# Substitutions in a minibinder against a DUF4178 protein

The target is the DUF4178 domain-containing protein from Salacisavirus pssm2.

Target sequence: MGTRSRIGLQLEGQIISVYHHWDGYPEWLGVTLNKKFNTREKVEELIDGGDMSSCDSEYGWDYNYINGDEVKREVSAPTYYSERGEDCPPKISESITEYLDQTERTDGEYAYLFDNGEWTCYEIGQYKHGGVKGKILDIPAEFPARMAF

Starting binder: MKITSEIERRGDRAIIEVLLESEEETLSMIAEVDGERIRAKIYAEDGEITEVTMPSPGVSPAGLEAAASSLRDIIAWVDFRRRRARRAAAAQ

Here is the predicted structure of the unmutated complex.
Amino acid sequence: MGTRSRIGLQLEGQIISVYHHWDGYPEWLGVTLNKKFNTREKVEELIDGGDMSSCDSEYGWDYNYINGDEVKREVSAPTYYSERGEDCPPKISESITEYLDQTERTDGEYAYLFDNGEWTCYEIGQYKHGGVKGKILDIPAEFPARMAF
Amino acid sequence: MKITSEIERRGDRAIIEVLLESEEETLSMIAEVDGERIRAKIYAEDGEITEVTMPSPGVSPAGLEAAASSLRDIIAWVDFRRRRARRAAAAQ
């Protein structure tokens, strides 16, 4: 079972959003969004594809510690459910509260919102003891360090 | 932006009207819902711009509320795509 989430874009009072199934936690999806989907136009294109199983990072996060250099690896584009013949269009919400509720109803643990050129990550907290729905979480600047190979 | 919907039940069928008002344009939608299908037409100022057919969640009160919710999602998505198209045209 993957870490589920929703990816949203702030419109004129409403939020348009899509479901994201795998690896939706800030250390992966959040970093990916900040690095690859960081302009209004790019986010709009991402959302227009509908619900997705994964939003693969352009950069990858393999680090090669043998030579002490960080190695960038290109990865595939987002994988949309519509590519499997499933019609999974975006959803609209009238407020941040409704957006967080939508995320909870689809078993999401995180909700991302792009507004004014920036991503914000909201915790849903439904599977975490002491979780706080709507708590804003930091998105790391870089993917976690790890040994390549 | 303001999105409103109204449901008129007509026996074993219903009509759902959705209105989306934004600073750039107004879109309207008229949908017929029966026990099997939702059939909707969406209009801009200068006429019909698209048609949508999709499975019906049924004509019970709960089913019609689900249909209205889905139709609000669709008209918002159409507006979203039209805004993108206008920006792309302006950039060229």

All structures and binding outcomes here are computed predictions, and none comes from an experiment.

## Step 1: F80Y and R87E

What do an added hydroxyl and a charge reversal do in the binder's helix?

Result: The variant is a poorer predicted binder and is set aside. F80 rests against target L9, I16, E44, I47 and D48, whereas Y80 touches L11 and E44 and hydrogen-bonds to R40 and E44. Position 87 loses its salt bridge to target E44, and the binder shifts, breaking M1's contacts with target E12 and Q14.

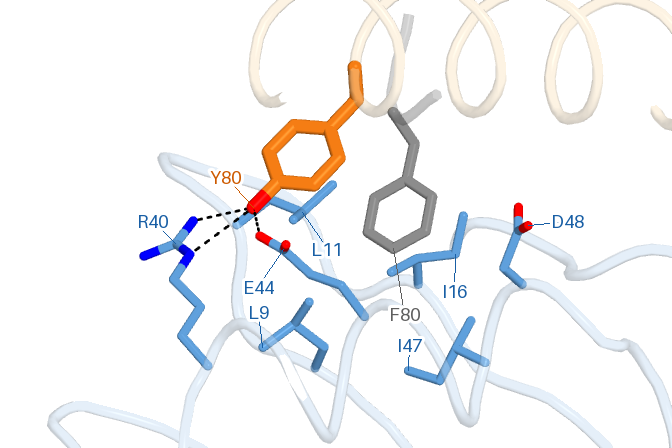
F80Y, with the old side chain gray, the new one orange, and target residues including I16, R40 and E44 blue. Only one of the repeated predictions is pictured each time, with dashes for its possible hydrogen bonds; the description keeps to bonds found in a majority of the models.

## Step 2: A76I and R81K

Can the helix take a bulkier hydrophobe and a different cation?

Result: This is a far poorer predicted binder, with no reliable placement on the target. In the parent sequence, A76 sits against target I92 and R81 pairs with target D48. Isoleucine may crowd the first site, or lysine may hold the second less well.

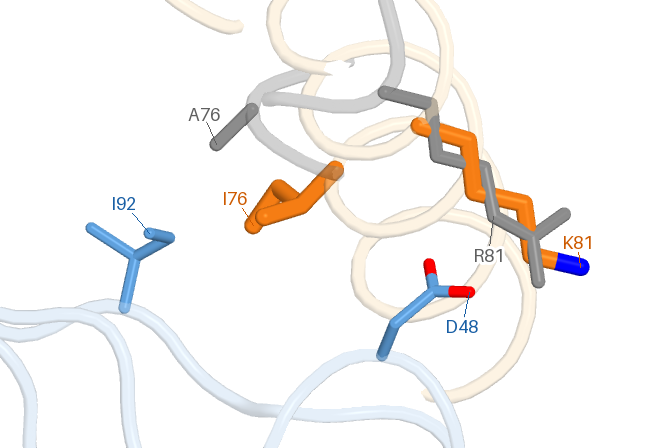
R81K and A76I with target D48 and I92.

## Step 3: I3F and D73S

How do an aromatic in the first strand and a smaller helix residue fare?

Result: They make a poorer predicted binder. I3 only grazes the target, while F3 lies against its Q14. S73 keeps the aspartate's contact with target K91 and hydrogen bond to the I92 backbone. These contacts do not explain the decline.

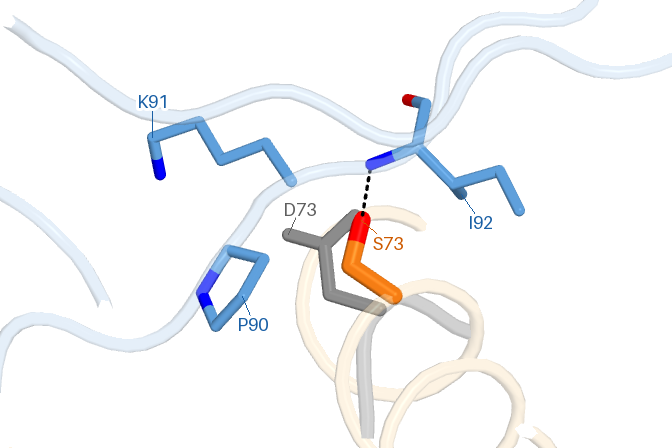
D73S with target P90, K91 and I92.

## Step 4: D73N, D79W and A91R

What follows from removing two helix acids and adding an arginine?

Result: The design is a better predicted binder and becomes the parent sequence. N73 preserves the contacts with target K91 and I92, and R91 just brushes target E41. Where D79 had no lasting contact, W79 covers target L11 and E12, plausibly burying more surface. Binder R83 also picks up target E44 as R87 releases it. No substitution can be credited alone.

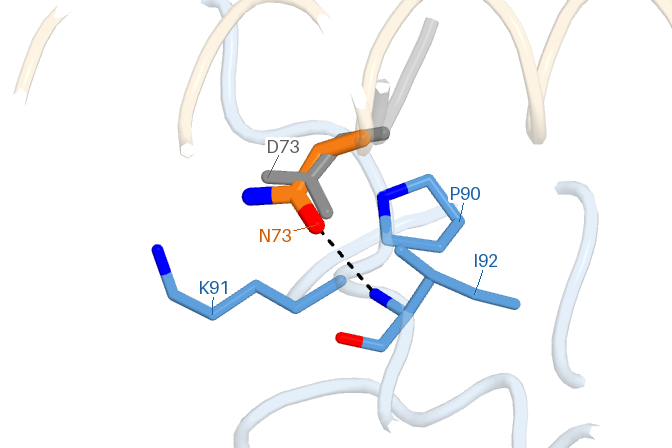
D73N with target P90, K91 and I92.

## Step 5: S22H and R91P

Do a loop histidine and a proline near the helix end suit the binder?

Result: A far poorer predicted binder emerges, its position uncertain. S22 and R91 only skim target E12 and E41, respectively, so lost contacts explain little. Proline might disturb the helix.

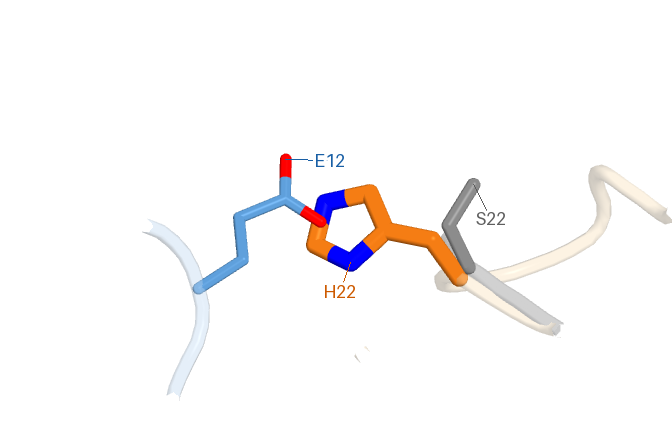
S22H near target E12, with the variant laid onto the parent's pose.

## Step 6: K2R and R81K

Are lysine and arginine interchangeable in the first strand and the helix?

Result: The swap gives a far poorer predicted binder that cannot be docked with confidence. K2 hardly reaches target Q14, but R81 grips both the side chain and backbone of target D48. Both R81K variants fare badly, suggesting that arginine's branched hydrogen-bonding group matters, though neither isolates it.

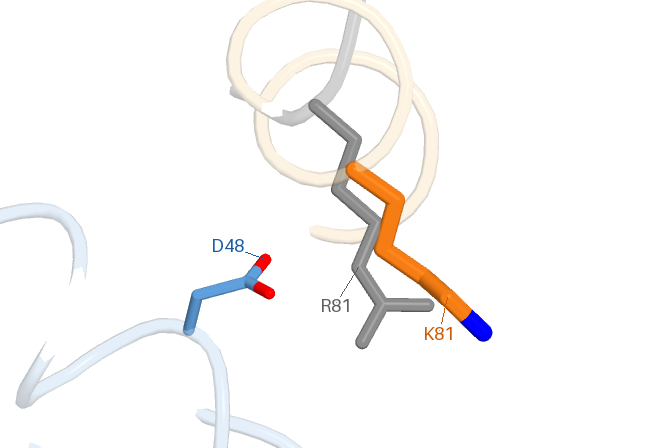
R81K with target D48.

## Step 7: F80L and A90R

What about a smaller hydrophobe mid-helix and an arginine near its end?

Result: Together they yield a poorer predicted binder. L80 retains target E44 and D48 but gives up the ring's reach to L11, I16 and I47, perhaps leaving that hydrophobic patch underfilled. Position 90 makes no stable contact before or after.

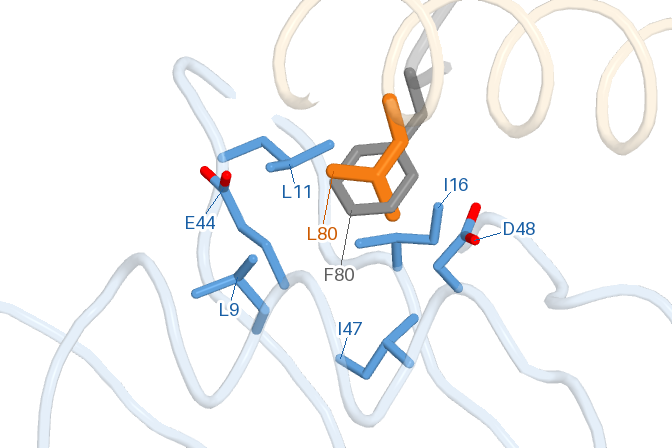
F80L with target L11, I16, E44, I47 and D48.

## Step 8: S22I and F80L

How does the same leucine fare alongside a loop isoleucine?

Result: This too is a poorer predicted binder. I22 reaches target L11, but L80 touches only I16 and E44 of the patch F80 covers. Binder M1 rearranges, losing its hydrogen bond to target Q14, and W79 leaves target E12.

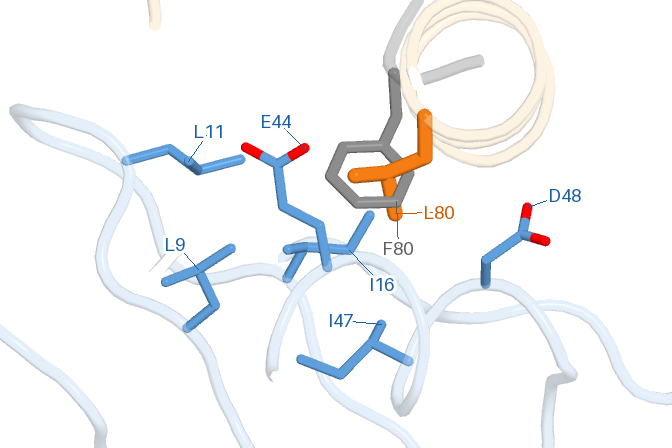
F80L with target L11, I16, E44 and I47.

## Step 9: K2F and F80Y

What happens with new aromatics in both strand and helix?

Result: The variant is a far poorer predicted binder, without a trustworthy pose. K2 contributes little contact, while F80 meets target L11, I16 and I47. As in step 1, a hydroxyl may fit that greasy patch badly, but K2F could also be responsible.

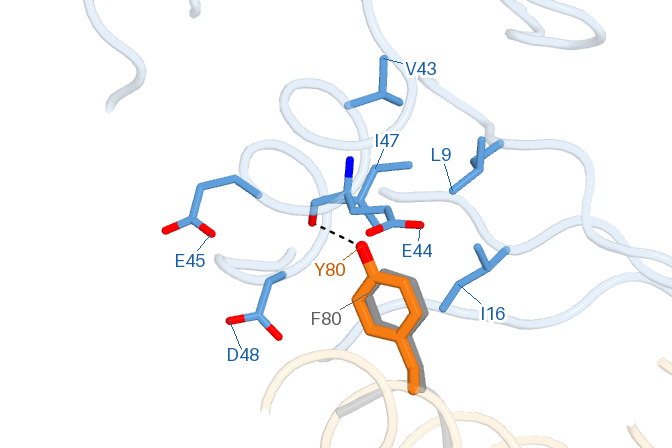
F80Y with target I16, E44, I47 and D48.

## Step 10: S69E and A90R

Do opposite charges at distant points on the helix help?

Result: We get a better predicted binder, and a new parent sequence. Neither original residue holds a steady contact. E69 forms a salt bridge with target R105, while R90 stays unengaged. That charge pair is the likelier explanation, although the substitutions arrive together.

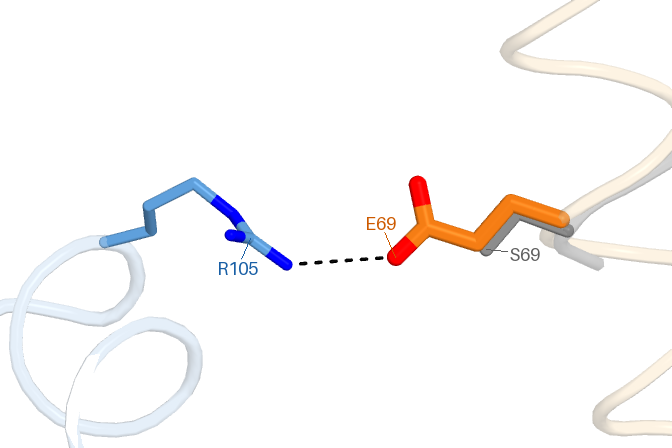
S69E with target R105.

## Step 11: E17R, E69S and S70F

What if serine returns, with changes next door and in the second strand?

Result: This makes a far poorer predicted binder, with no dependable docking. Serine cannot reproduce E69's salt bridge to target R105. E17 and S70 have no persistent target contacts, so their replacements could be acting indirectly.

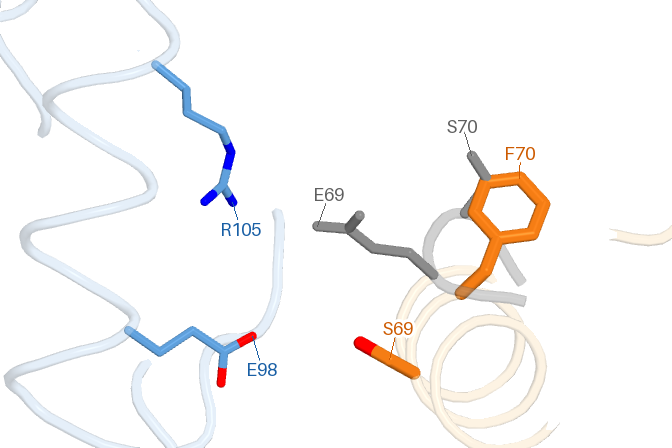
E69S and S70F with target E98 and R105.

## Step 12: E69W and N73W

Is there room for tryptophans on neighboring helix turns?

Result: The pair is a far poorer predicted binder, and its placement is unresolved. The parent's E69 pairs with target R105, and N73 hydrogen-bonds to the target I92 backbone. Bulky rings probably suit these polar roles poorly.

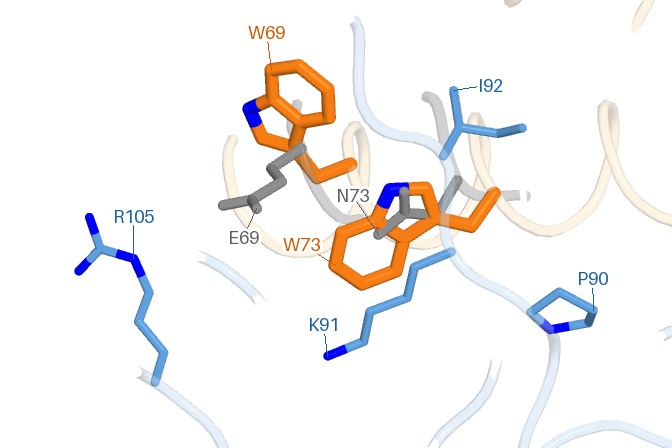
N73W and E69W with target K91, I92 and R105.

## Step 13: R84K and R91L

How does the helix respond to replacing two arginines?

Result: It is a poorer predicted binder. R84 bridges target E44 and D48, whereas K84 bridges E45 and D48, and binder R83 loses its pairing with target E12. Position 91 has no regular contact in either form. Charge alone may not preserve this network.

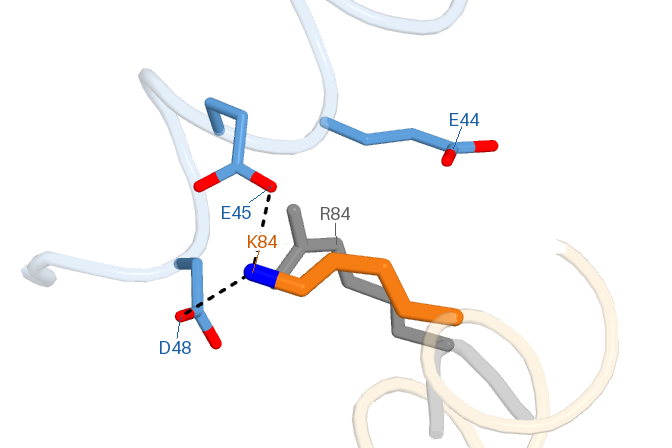
R84K with target E44, E45 and D48.

## Step 14: R72E and W79L

What do a charge reversal and a smaller hydrophobe do mid-helix?

Result: Out comes a far poorer predicted binder with no convincing pose. R72 scarcely touches target I92, but W79 spans target L11 and E12. Leucine may be too small to replace it, though R72E could contribute.

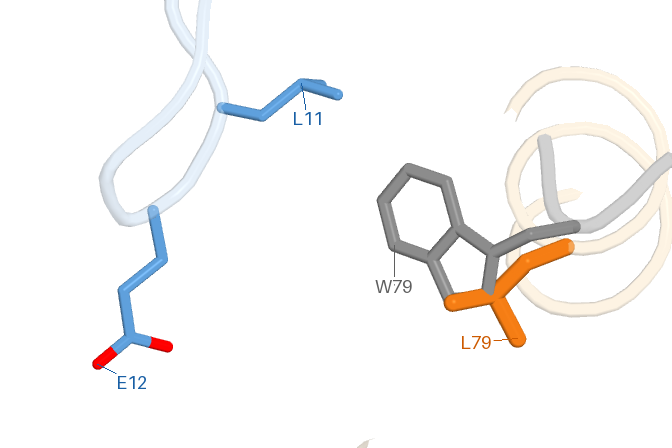
W79L with target L11 and E12.

## Step 15: A67V and E69S

How does serine fare with a nearby helix valine?

Result: The combination is a far poorer predicted binder, not confidently placed. A67 has no sustained target contact, so the visible cost is E69's pairing with target R105.

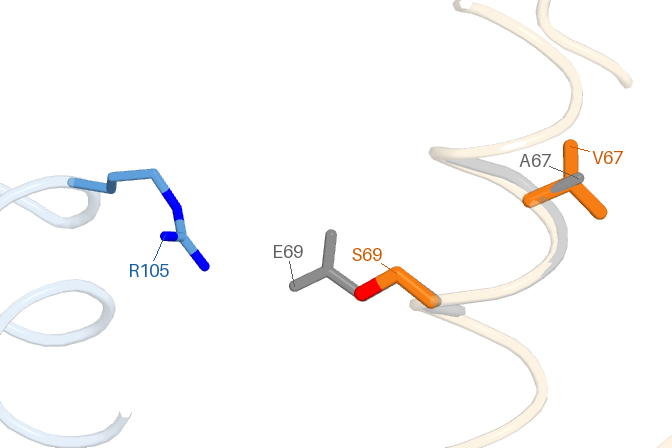
E69S and A67V near target R105, with the variant laid onto the parent's pose.

## Step 16: E17R and E69S

Does step 11 go differently without S70F?

Result: It remains a far poorer predicted binder, again with an uncertain pose, so the decline does not require S70F. The bridge to target R105 is again removed, but E17R may share responsibility, since earlier parents dock with S69.

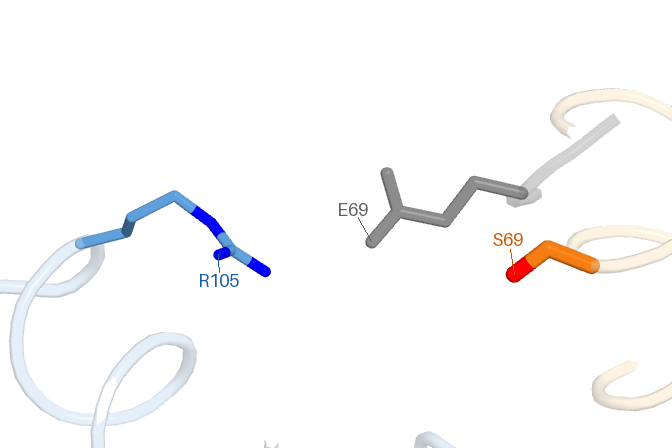
E69S with target R105.

## Step 17: E69Y and A76K

Can the helix accommodate a tyrosine and a lysine here?

Result: This variant is a far poorer predicted binder and lacks a credible pose. Tyrosine removes the charge facing target R105, while lysine puts a long, charged side chain where alanine meets target I92. Either could be costly.

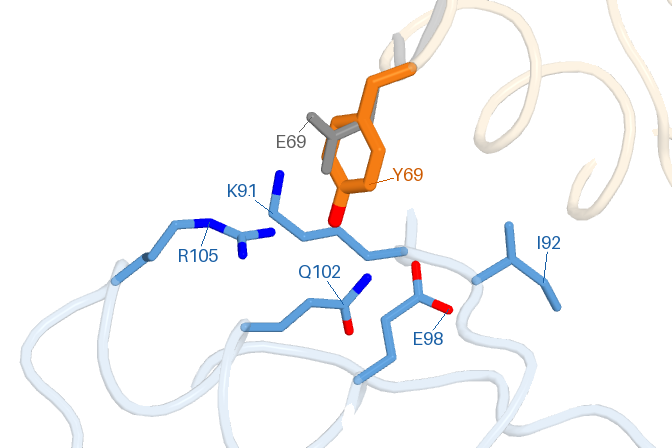
E69Y with target R105, Q102 and I92, the variant laid onto the parent's pose.

## Step 18: F80L and R87E

What happens when these two previously tried helix substitutions meet?

Result: They produce a better predicted binder, which is kept. L80 again contacts just E44 and D48 on the target. R87 has no steady partner in this parent, but E87 forms a salt bridge with target R40, despite lying near the like-charged E44. The bridges from binder E69 to target R105 and binder R84 to target E44 disappear. Both substitutions appeared in poorer variants earlier, so their value seems to depend on context.

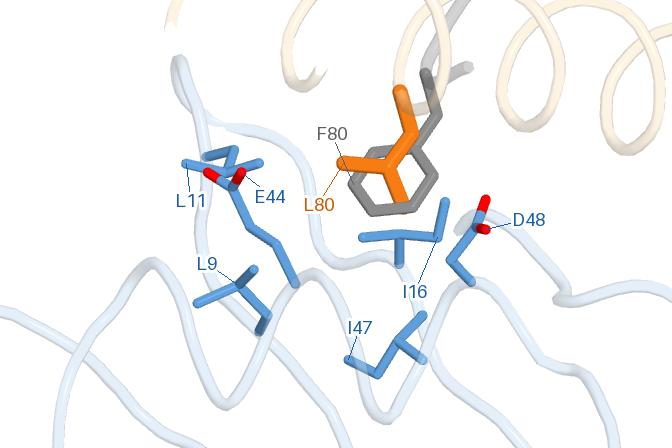
F80L with target I16, E44, I47 and D48.

## What this target wants

The best design comes from step 18. It carries S69E, D73N, D79W, F80L, R87E, A90R and A91R, and is a far better predicted binder than the start, with a confidently modelled interface.

Final binder: MKITSEIERRGDRAIIEVLLESEEETLSMIAEVDGERIRAKIYAEDGEITEVTMPSPGVSPAGLEAAAESLRNIIAWVWLRRRRAREAARRQ

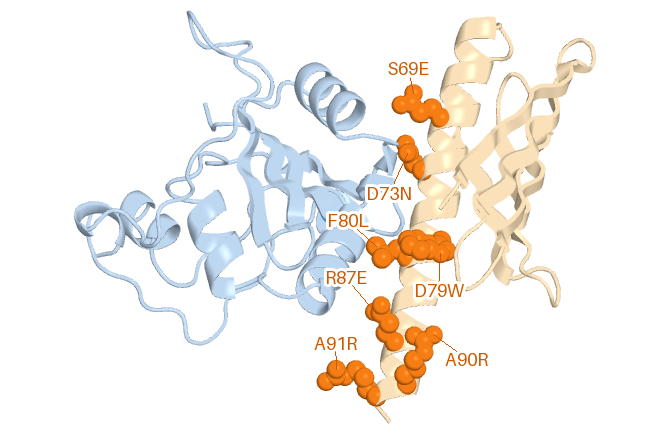
The final complex, with the target pale blue, the binder pale orange and side chains that differ from the start as orange spheres.

The predictions favor arginines at binder positions 81, 83 and 84, facing target D48, E44 and E12. Further along the binder's helix, E87 complements target R40 and R91 pairs with target E41. Glutamate is also favored at 69: every variant replacing it fares far worse, though always with other changes, and its bridge to target R105 is absent from the final model.

Close packing comes from binder W77 against target P89 and P90, W79 against L11 and E12, and a small A76 against I92. Position 80 favors a hydrophobe: phenylalanine, or leucine in the final context with E87. Binder N73 and M1 add hydrogen bonds to the target backbone at I92 and E12, respectively.

On the evidence of these combined substitutions, the predictions discourage lysine at 81 or 84, tyrosine at 80, bulky residues at 73 or 76, and shrinking W79.